# Fitting a nanobody to the helical face of an Hpt domain

The site on this Hpt domain-containing protein from Georgenia posed a problem of mixed chemistry. Its helices set leucine, phenylalanine and methionine beside serines, a histidine and charged groups, so a binder had to cover greasy surface without leaving buried polar atoms unpaired.

Target sequence: MLSELLQERTTVARIVHEVETSAGRAQVSEVLLDPAPLRALVDDLGLEVAQVFVQRFVHQLPFRVDQLRLAVRAGDAEREYDAAHSLASASSMVGARALSWIALDWATAAVTGRRTPGLAGLVRLRRVASETLAILGGDPS

Starting nanobody: QVQLQESGGGLVQAGGSLRLSCAVSGISLSYLWMYWYRQAPGKQRELVAIILDDGFTAYADSAKGRFTISRDNTKNTVYLQMDNLKPEDTAVYYCNANLGGVHYWGQGTQVTVSS

Folding the sequences together gives this model.
């Protein structure tokens, strides 16, 4: 009986349920995660595929952040734009709102020739990435 | 500026095949998540297929086993191969890119499947 209470414990189902109901549960910041993209994935492709999308995002996020870091250290503006843009696209798909906004602003700065946030901006980015991972089922930092 | 241009639609008999193309300009396809949607008259736009920047693909139930999304990064182009077409597949097909919550759409290409 108790073990069966865990049957609906898939990461995506849990996230959508917790964000949408919020009452009586630990609050998930709507600044960090927008449930609408994940709900749309579930509606369009089913829960199992939506889980794969989240799992791939979580697995790849440290790599995407590191690619941006490497581009910044190299002083390679084109690589920096590409890495920021890739992070923004991946983040928007799973509803990682704060990450997608930071990455899009970063990409916009890079493509318009404005100064990007640089190494100092990576502190904020890594913090938001860690918080996002905690919500989506990554290890708590 | 990001622009998407679909082509390859047309009239085909049931059981036939079509290949749609989506040429992307203003941004490298290799960093985008790309989508095909369709909209039949009087219906809501529905997702057909997704391809991620790492090549992972997923399909709506109506497309599984019959449609294949792919890309060619050297041509900056995404494709939708549609096989065993049915009259129910008749729709305007749109490619889409989503970056930071902003959707970029092509103009659409008409696919008509006659019985």
């Amino acid at each position: 009986m108790l073990s069966e209470l865990l049957q609906e414990r898939t990461t995506v189902a849990r996230i959508v349920h917790e964000v949408e109901t919020s009452a009586g549960r630990a609050q998930v910041s709507e600044v960090l995660l927008d449930p609408a993209p994940l709900r749309a994935l579930v509606d369009d492709l089913g829960l199992e595929v939506a889980q794969v999308f989240v799992q791939r995002f979580v697995h790849q996020l440290p790599f995407r952040v590191d690619q941006l870091r490497l581009a910044v250290r190299a002083g390679d503006a084109e690589r920096e734009y590409d890495a920021a843009h890739s992070l923004a696209s991946a983040s928007s798909m799973v509803g990682a709102r704060a990450l997608s906004w930071i990455a899009l602003d970063w990409a916009t700065a890079a493509v318009t020739g404005r100064r990007t946030p640089g190494l100092a901006g990576l502190v904020r980015l890594r913090r938001v990435a860690s918080e996002t991972l905690a919500i989506l089922g990554g290890d708590p930092s | 500026q990001v622009q998407l241009q679909e082509s390859g639609g047309g009239l085909v008999q049931a059981g036939g095949s079509l290949r749609l193309s989506c040429a992307v300009s203003g941004i490298s396809l290799s960093y985008l998540w790309m989508y095909w949607y369709r909209q039949a008259p009087g219906k809501q736009r529905e997702l057909v297929a997704i391809i991620l920047d790492d090549g992972f693909t997923a399909y709506a139930d109506s497309a599984k086993g019959r449609f294949t999304i792919s890309r060619d990064n050297t041509k900056n182009t995404v494709y939708l191969q549609m096989d065993n077409l049915k009259p129910e597949d008749t729709a305007v097909y749109y490619c889409n890119a989503n970056l930071g919550g902003v959707h970029y759409w092509g103009q659409g290409t008409q696919v008509t499947v006659s019985s």

Residues are numbered sequentially along each chain, not by an antibody scheme. All structures and effects on binding were computed, not measured. Each round edited the incumbent, the best design so far.

## Round 1: F56M/N98S

With F56M/N98S, the binder was predicted to bind far more loosely. Its CDR2 residue Phe56 had lain against target Val52, Phe53 and Arg56, whereas Asn98 in CDR3 only grazed the surface. The variant had no reliable pose. Losing the flat ring seemed the likelier cause, though neither edit was tested alone.

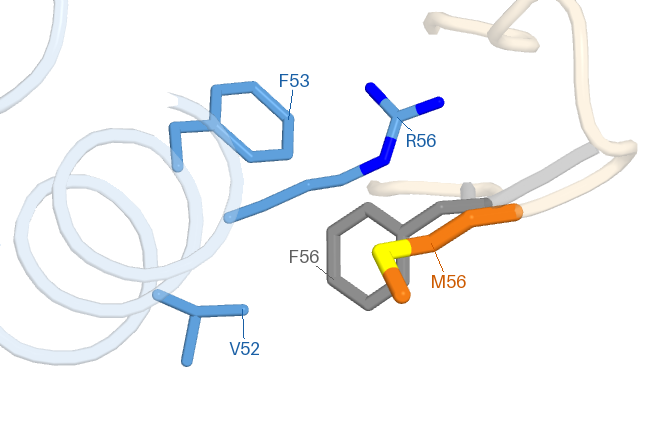
F56M is shown by target Val52, Phe53 and Arg56, with the old side chain gray, the new one orange and the target blue. Only one of the repeated predictions is pictured each time, with dashes for its possible hydrogen bonds; a bond that most other predictions lack is treated as absent in the text.

## Round 2: Y31L/I50F

The Y31L/I50F variant seemed, in the model, to bind much less strongly than the incumbent. In CDR1, Tyr31 had hydrogen-bonded to target Asp82; in CDR2, Ile50 had nestled against target Leu45, Phe53 and Met93. No trustworthy pose emerged, perhaps because a rigid ring crowded that hydrophobic patch.

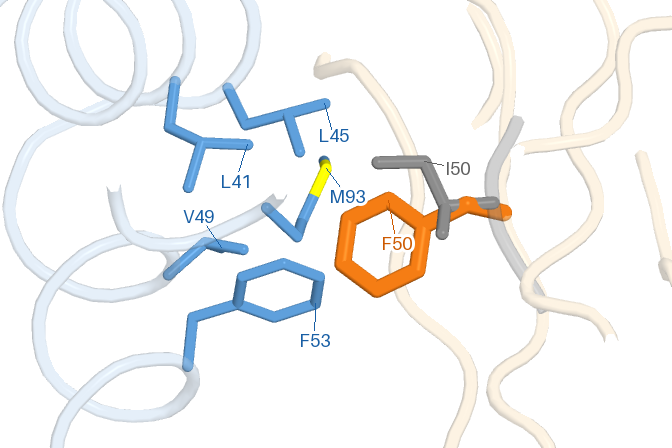
I50F is shown by target Leu45, Phe53 and Met93.

## Round 3: Y31V/W33Y

For Y31V/W33Y, predicted binding improved greatly, and this became the incumbent. Binder Val31 still touched target Asp82, without the hydrogen bond. Tyr33 lost tryptophan's backbone hydrogen bond to target Ser89 but rested on Ser89, Ala90 and Met93. Smaller side chains may have seated CDR1 better, though the credit could not be divided.

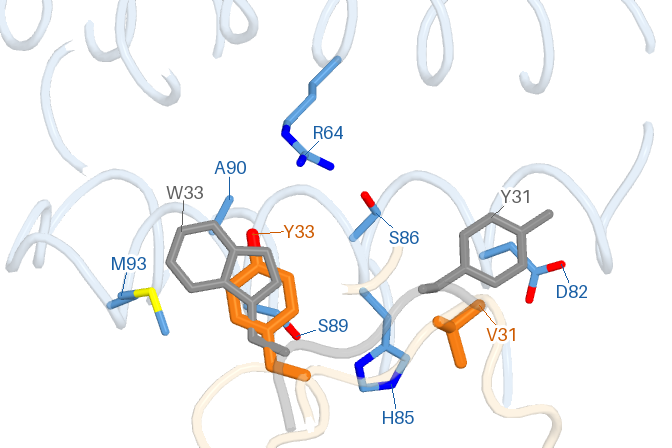
Y31V and W33Y are shown by target Asp82, Ser89, Ala90 and Met93.

## Round 4: Y33F/Y35H

With Y33F/Y35H, the binder was expected to bind about as before, and the incumbent stayed. Phe33 covered the same target residues as tyrosine, suggesting that the hydroxyl mattered little here. His35, also in CDR1, hardly reached target Met93, on which Tyr35 had leaned.

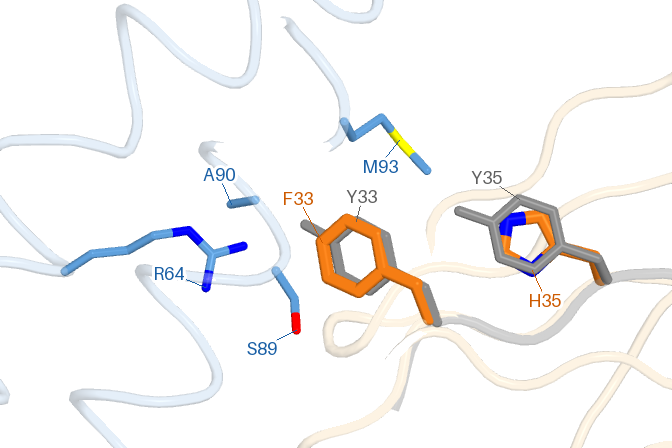
Y33F and Y35H are shown by target Ser89, Ala90 and Met93.

## Round 5: I50Y/L99H

The I50Y/L99H variant appeared in prediction to bind far less strongly than the incumbent. Binder Ile50 had touched target Phe53 and Met93, and CDR3's Leu99 had touched target His85. Again an aromatic residue at 50 came with an uncertain pose, consistent with limited room, although His99 might have contributed.

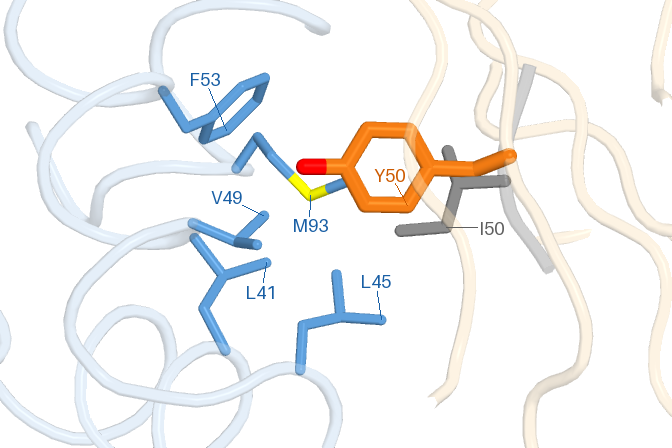
I50Y is shown by target Leu45, Phe53 and Met93.

## Round 6: Y33V/L99N

For Y33V/L99N, computed binding persisted almost unchanged, and neither edit was kept. Binder Val33 held target Ser89 and Met93 but lost Ala90, while Asn99 replaced packing on target His85 with a hydrogen bond. Binder Val31 gained His85 and a backbone hydrogen bond to Ser89, and Asn98 bonded to target Ser92. Gains and losses may have cancelled.

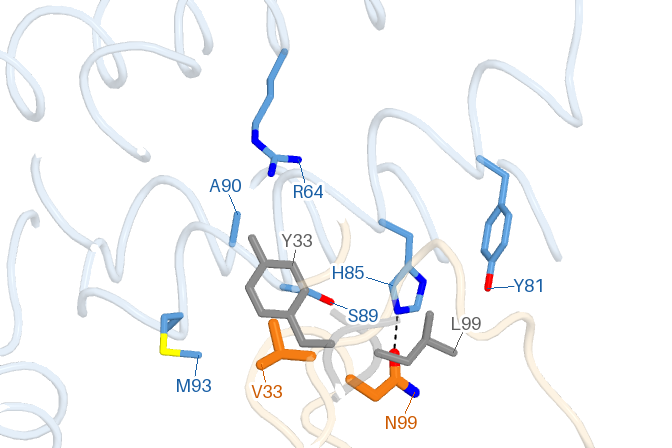
Y33V and L99N are shown by target His85, Ser89 and Met93.

## Round 7: I27F/F56G

With I27F/F56G, the modelled binder held on far more loosely. Phe27 in CDR1 settled against target Tyr81, which isoleucine had only brushed. Gly56, lacking a side chain, gave up target Val52 and Phe53 and scarcely met Arg56. Binder Ile50 and Ala58 reached target Leu45, but the new contacts apparently could not replace the ring.

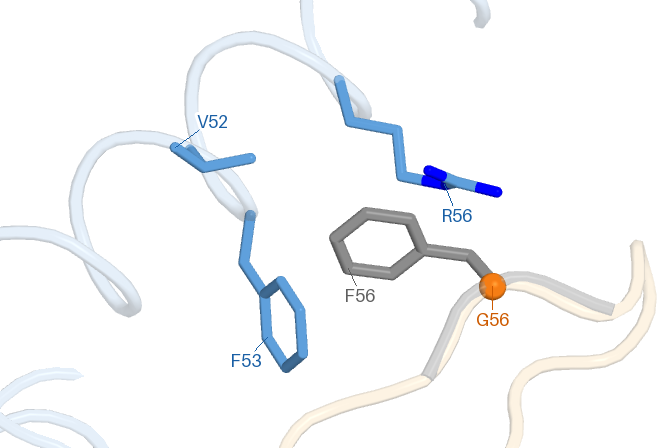
F56G is shown by target Val52, Phe53 and Arg56.

## Round 8: L99N/G100A

The L99N/G100A variant was predicted to bind more strongly than the incumbent and replaced it. Asn99 again hydrogen-bonded to target His85. Ala100 kept glycine's backbone hydrogen bond to target Ser89 and added packing on His85, so the histidine plausibly benefited from both polar and nonpolar partners. Binder Val31 shifted from target Asp82 to His85, and Ala58 gained target Leu45; Tyr33 lost Ala90, and Asp54 lost its bond to target Gln60.

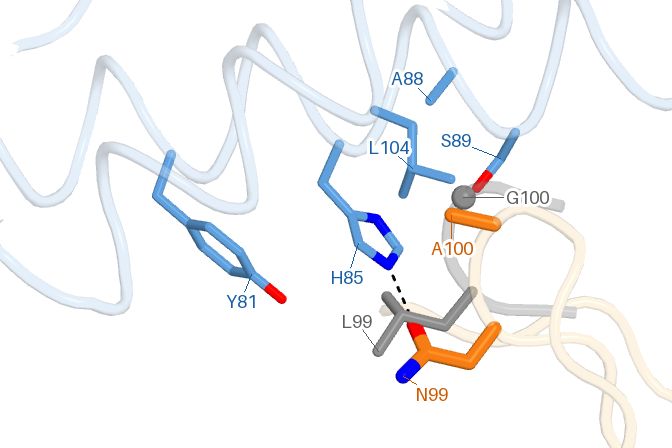
L99N and G100A are shown by target His85, Ala88 and Ser89.

## Round 9: F56W/A58L

For F56W/A58L, predicted binding deteriorated sharply. Both larger CDR2 side chains kept their target partners: Val52, Phe53 and Arg56 for Trp56, and Leu45 and Phe53 for Leu58. Binder Asp53 even regained a salt bridge to target Arg64. These contacts did not explain the loss; crowding was one possibility.

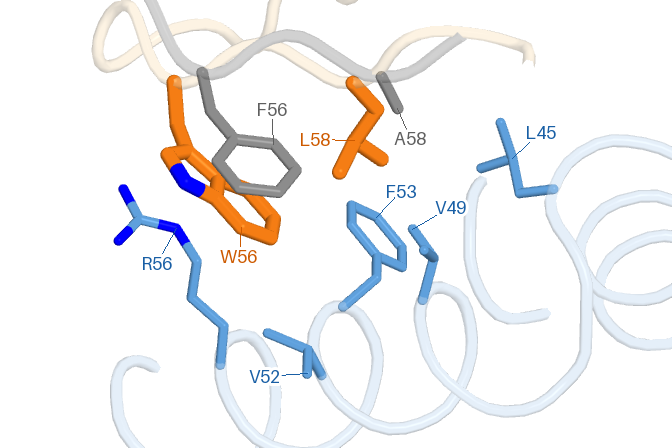
F56W and A58L are shown by target Leu45, Val52, Phe53 and Arg56.

## Round 10: Y33W/F56L

With Y33W/F56L, the binder was expected to bind much more loosely. It could not be placed reliably, leaving the contacts of Tyr33 with target Ser89 and Met93, and of Phe56 with its patch, in doubt. The starting design had accommodated Trp33, so suspicion fell more on Leu56, hydrophobic but not flat.

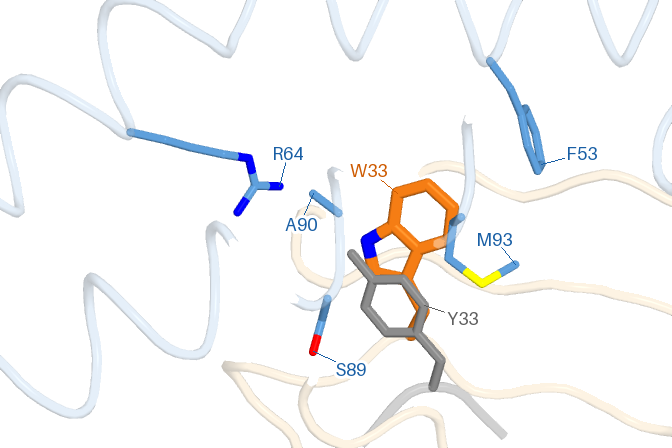
Y33W is shown by target Ser89, Ala90 and Met93.

## Round 11: S28P/N98D

The S28P/N98D variant seemed, by computation, to bind more strongly than the incumbent and was carried forward. Neither position held a steady target contact before or after. Binder Tyr33 gained a hydrogen bond to the backbone of target Ala90, while Ala58 lost target Leu45. Proline may have stiffened CDR1, or aspartate altered CDR3, but any such effect was indirect and unproven.

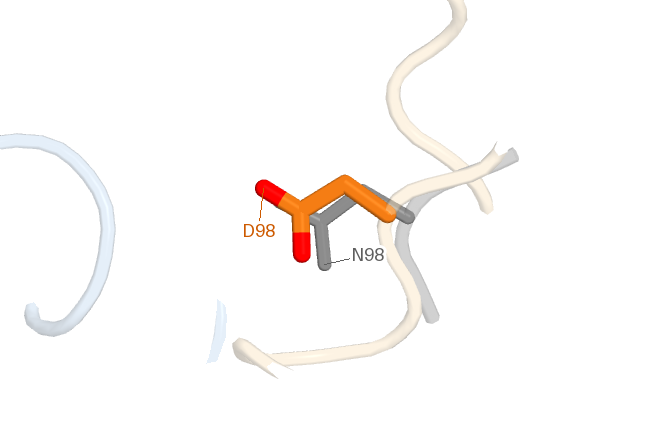
N98D is shown, with no target residue close enough to draw.

## Round 12: Y35F/F56W

For Y35F/F56W, modelled binding fell steeply. Binder Phe35 still met target Met93, and Trp56 retained its patch, but Ala58 lost target Phe53. Tryptophan at 56 had now accompanied large losses with different partners, suggesting that its bulk disturbed neighbouring packing.

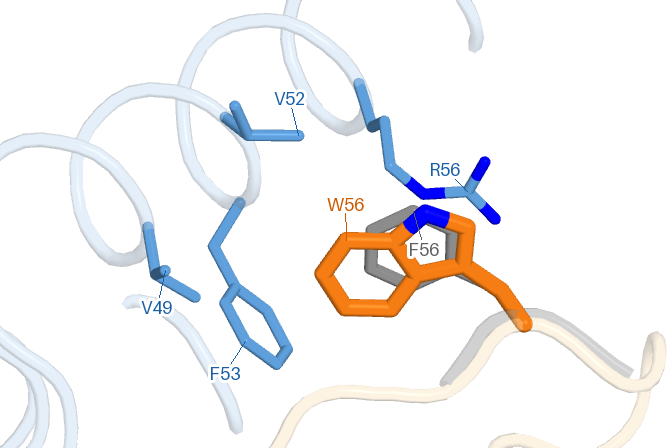
F56W is shown by target Val52, Phe53 and Arg56.

## Round 13: Y33M/A58V

With Y33M/A58V, the binder was predicted to grip far more loosely. Met33 touched target Ser89, Ala90 and Met93 but lacked tyrosine's hydrogen bond. Val58 added target Leu45, while binder Phe56 lost target Phe53. Extra bulk at 58 may have displaced the ring, and new polar contacts elsewhere did not compensate.

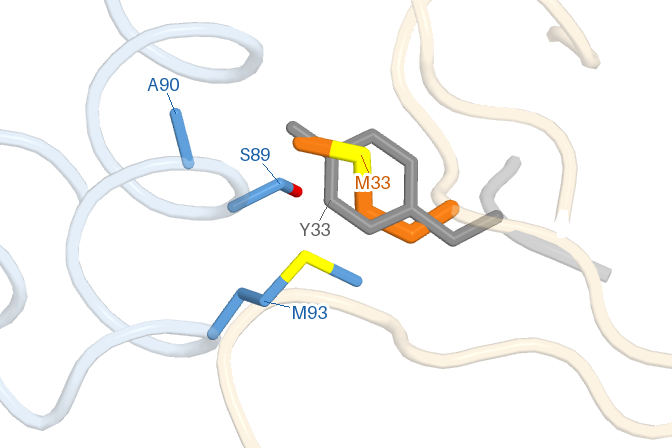
Y33M is shown by target Ser89, Ala90 and Met93.

## Round 14: L52M/G101D

The L52M/G101D variant appeared, as modelled, to bind much less strongly than the incumbent. Met52 in CDR2 kept target Phe53 but lost Met93. Asp101 brought a CDR3 charge near hydrophobic target Leu104, though only glancingly. Binder Tyr33 also lost its hydrogen bond to Ala90. Any of these might have outweighed the packing gained by Val31 and Ile50.

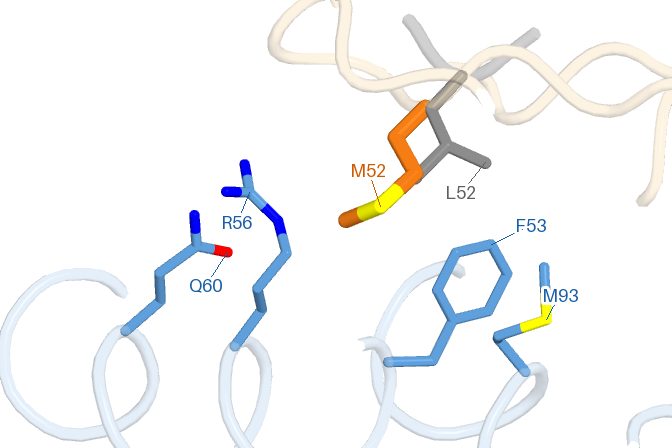
L52M is shown by target Phe53 and Met93.

## Round 15: T57S/V102T

For T57S/V102T, expected binding remained about the same, and the incumbent stood. Neither binder position, in CDR2 and CDR3 respectively, engaged the target steadily before or after, which probably explained the tolerance.

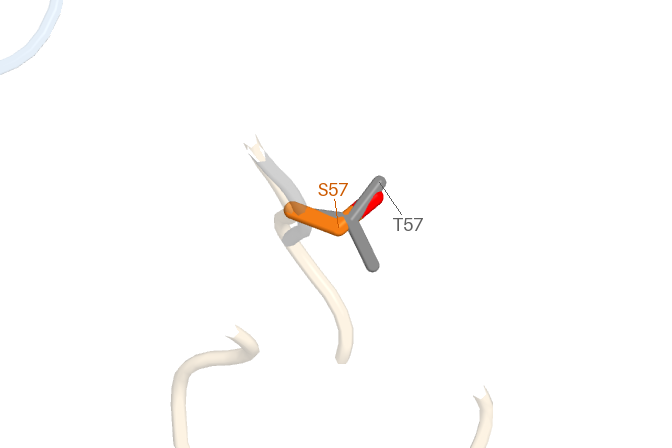
T57S is shown, with no target residue near enough to draw.

## The final design

The best design came from round 11 and carried S28P/Y31V/W33Y/N98D/L99N/G100A. It had a confidently modelled interface and was predicted to bind far better than the start.

Final nanobody: QVQLQESGGGLVQAGGSLRLSCAVSGIPLSVLYMYWYRQAPGKQRELVAIILDDGFTAYADSAKGRFTISRDNTKNTVYLQMDNLKPEDTAVYYCNADNAGVHYWGQGTQVTVSS

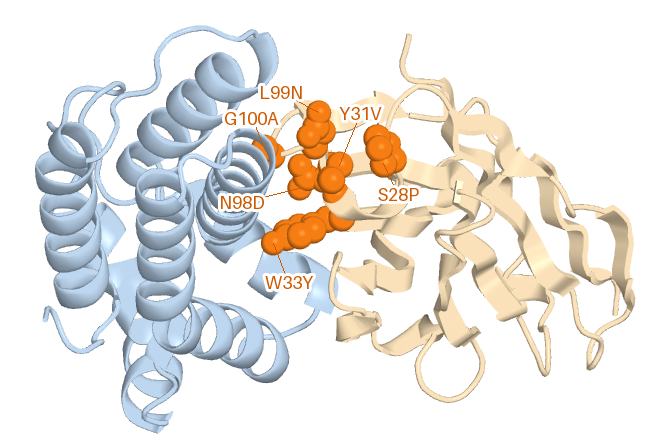
The final complex is shown with the target pale blue, the binder pale orange and changed side chains as orange spheres.

## What this target wants

The predictions favored keeping the binder's hydrophobic core contacts: Phe56 on target Val52, Phe53 and Arg56, Leu52 on Phe53 and Met93, small Ala58 on Phe53, and framework Leu47 on Asp44 and Leu45. Beside them, binder Asp54 paired with target Arg56.

Along the target's His85 to Met93 stretch, they favored compact Val31 and Ala100, a hydrogen-bonding Asn99, and tyrosines at binder positions 33 and 35, although phenylalanine or valine at 33 and histidine at 35 were tolerated in combination. Pro28 and Asp98 helped as a pair without steady contact.

The predictions disfavored every tested replacement of Phe56, aromatics at 50, larger residues at 58, and Met52 with Asp101. Because edits always came in pairs, these remained inferences, but close fit appeared to matter more than added bulk.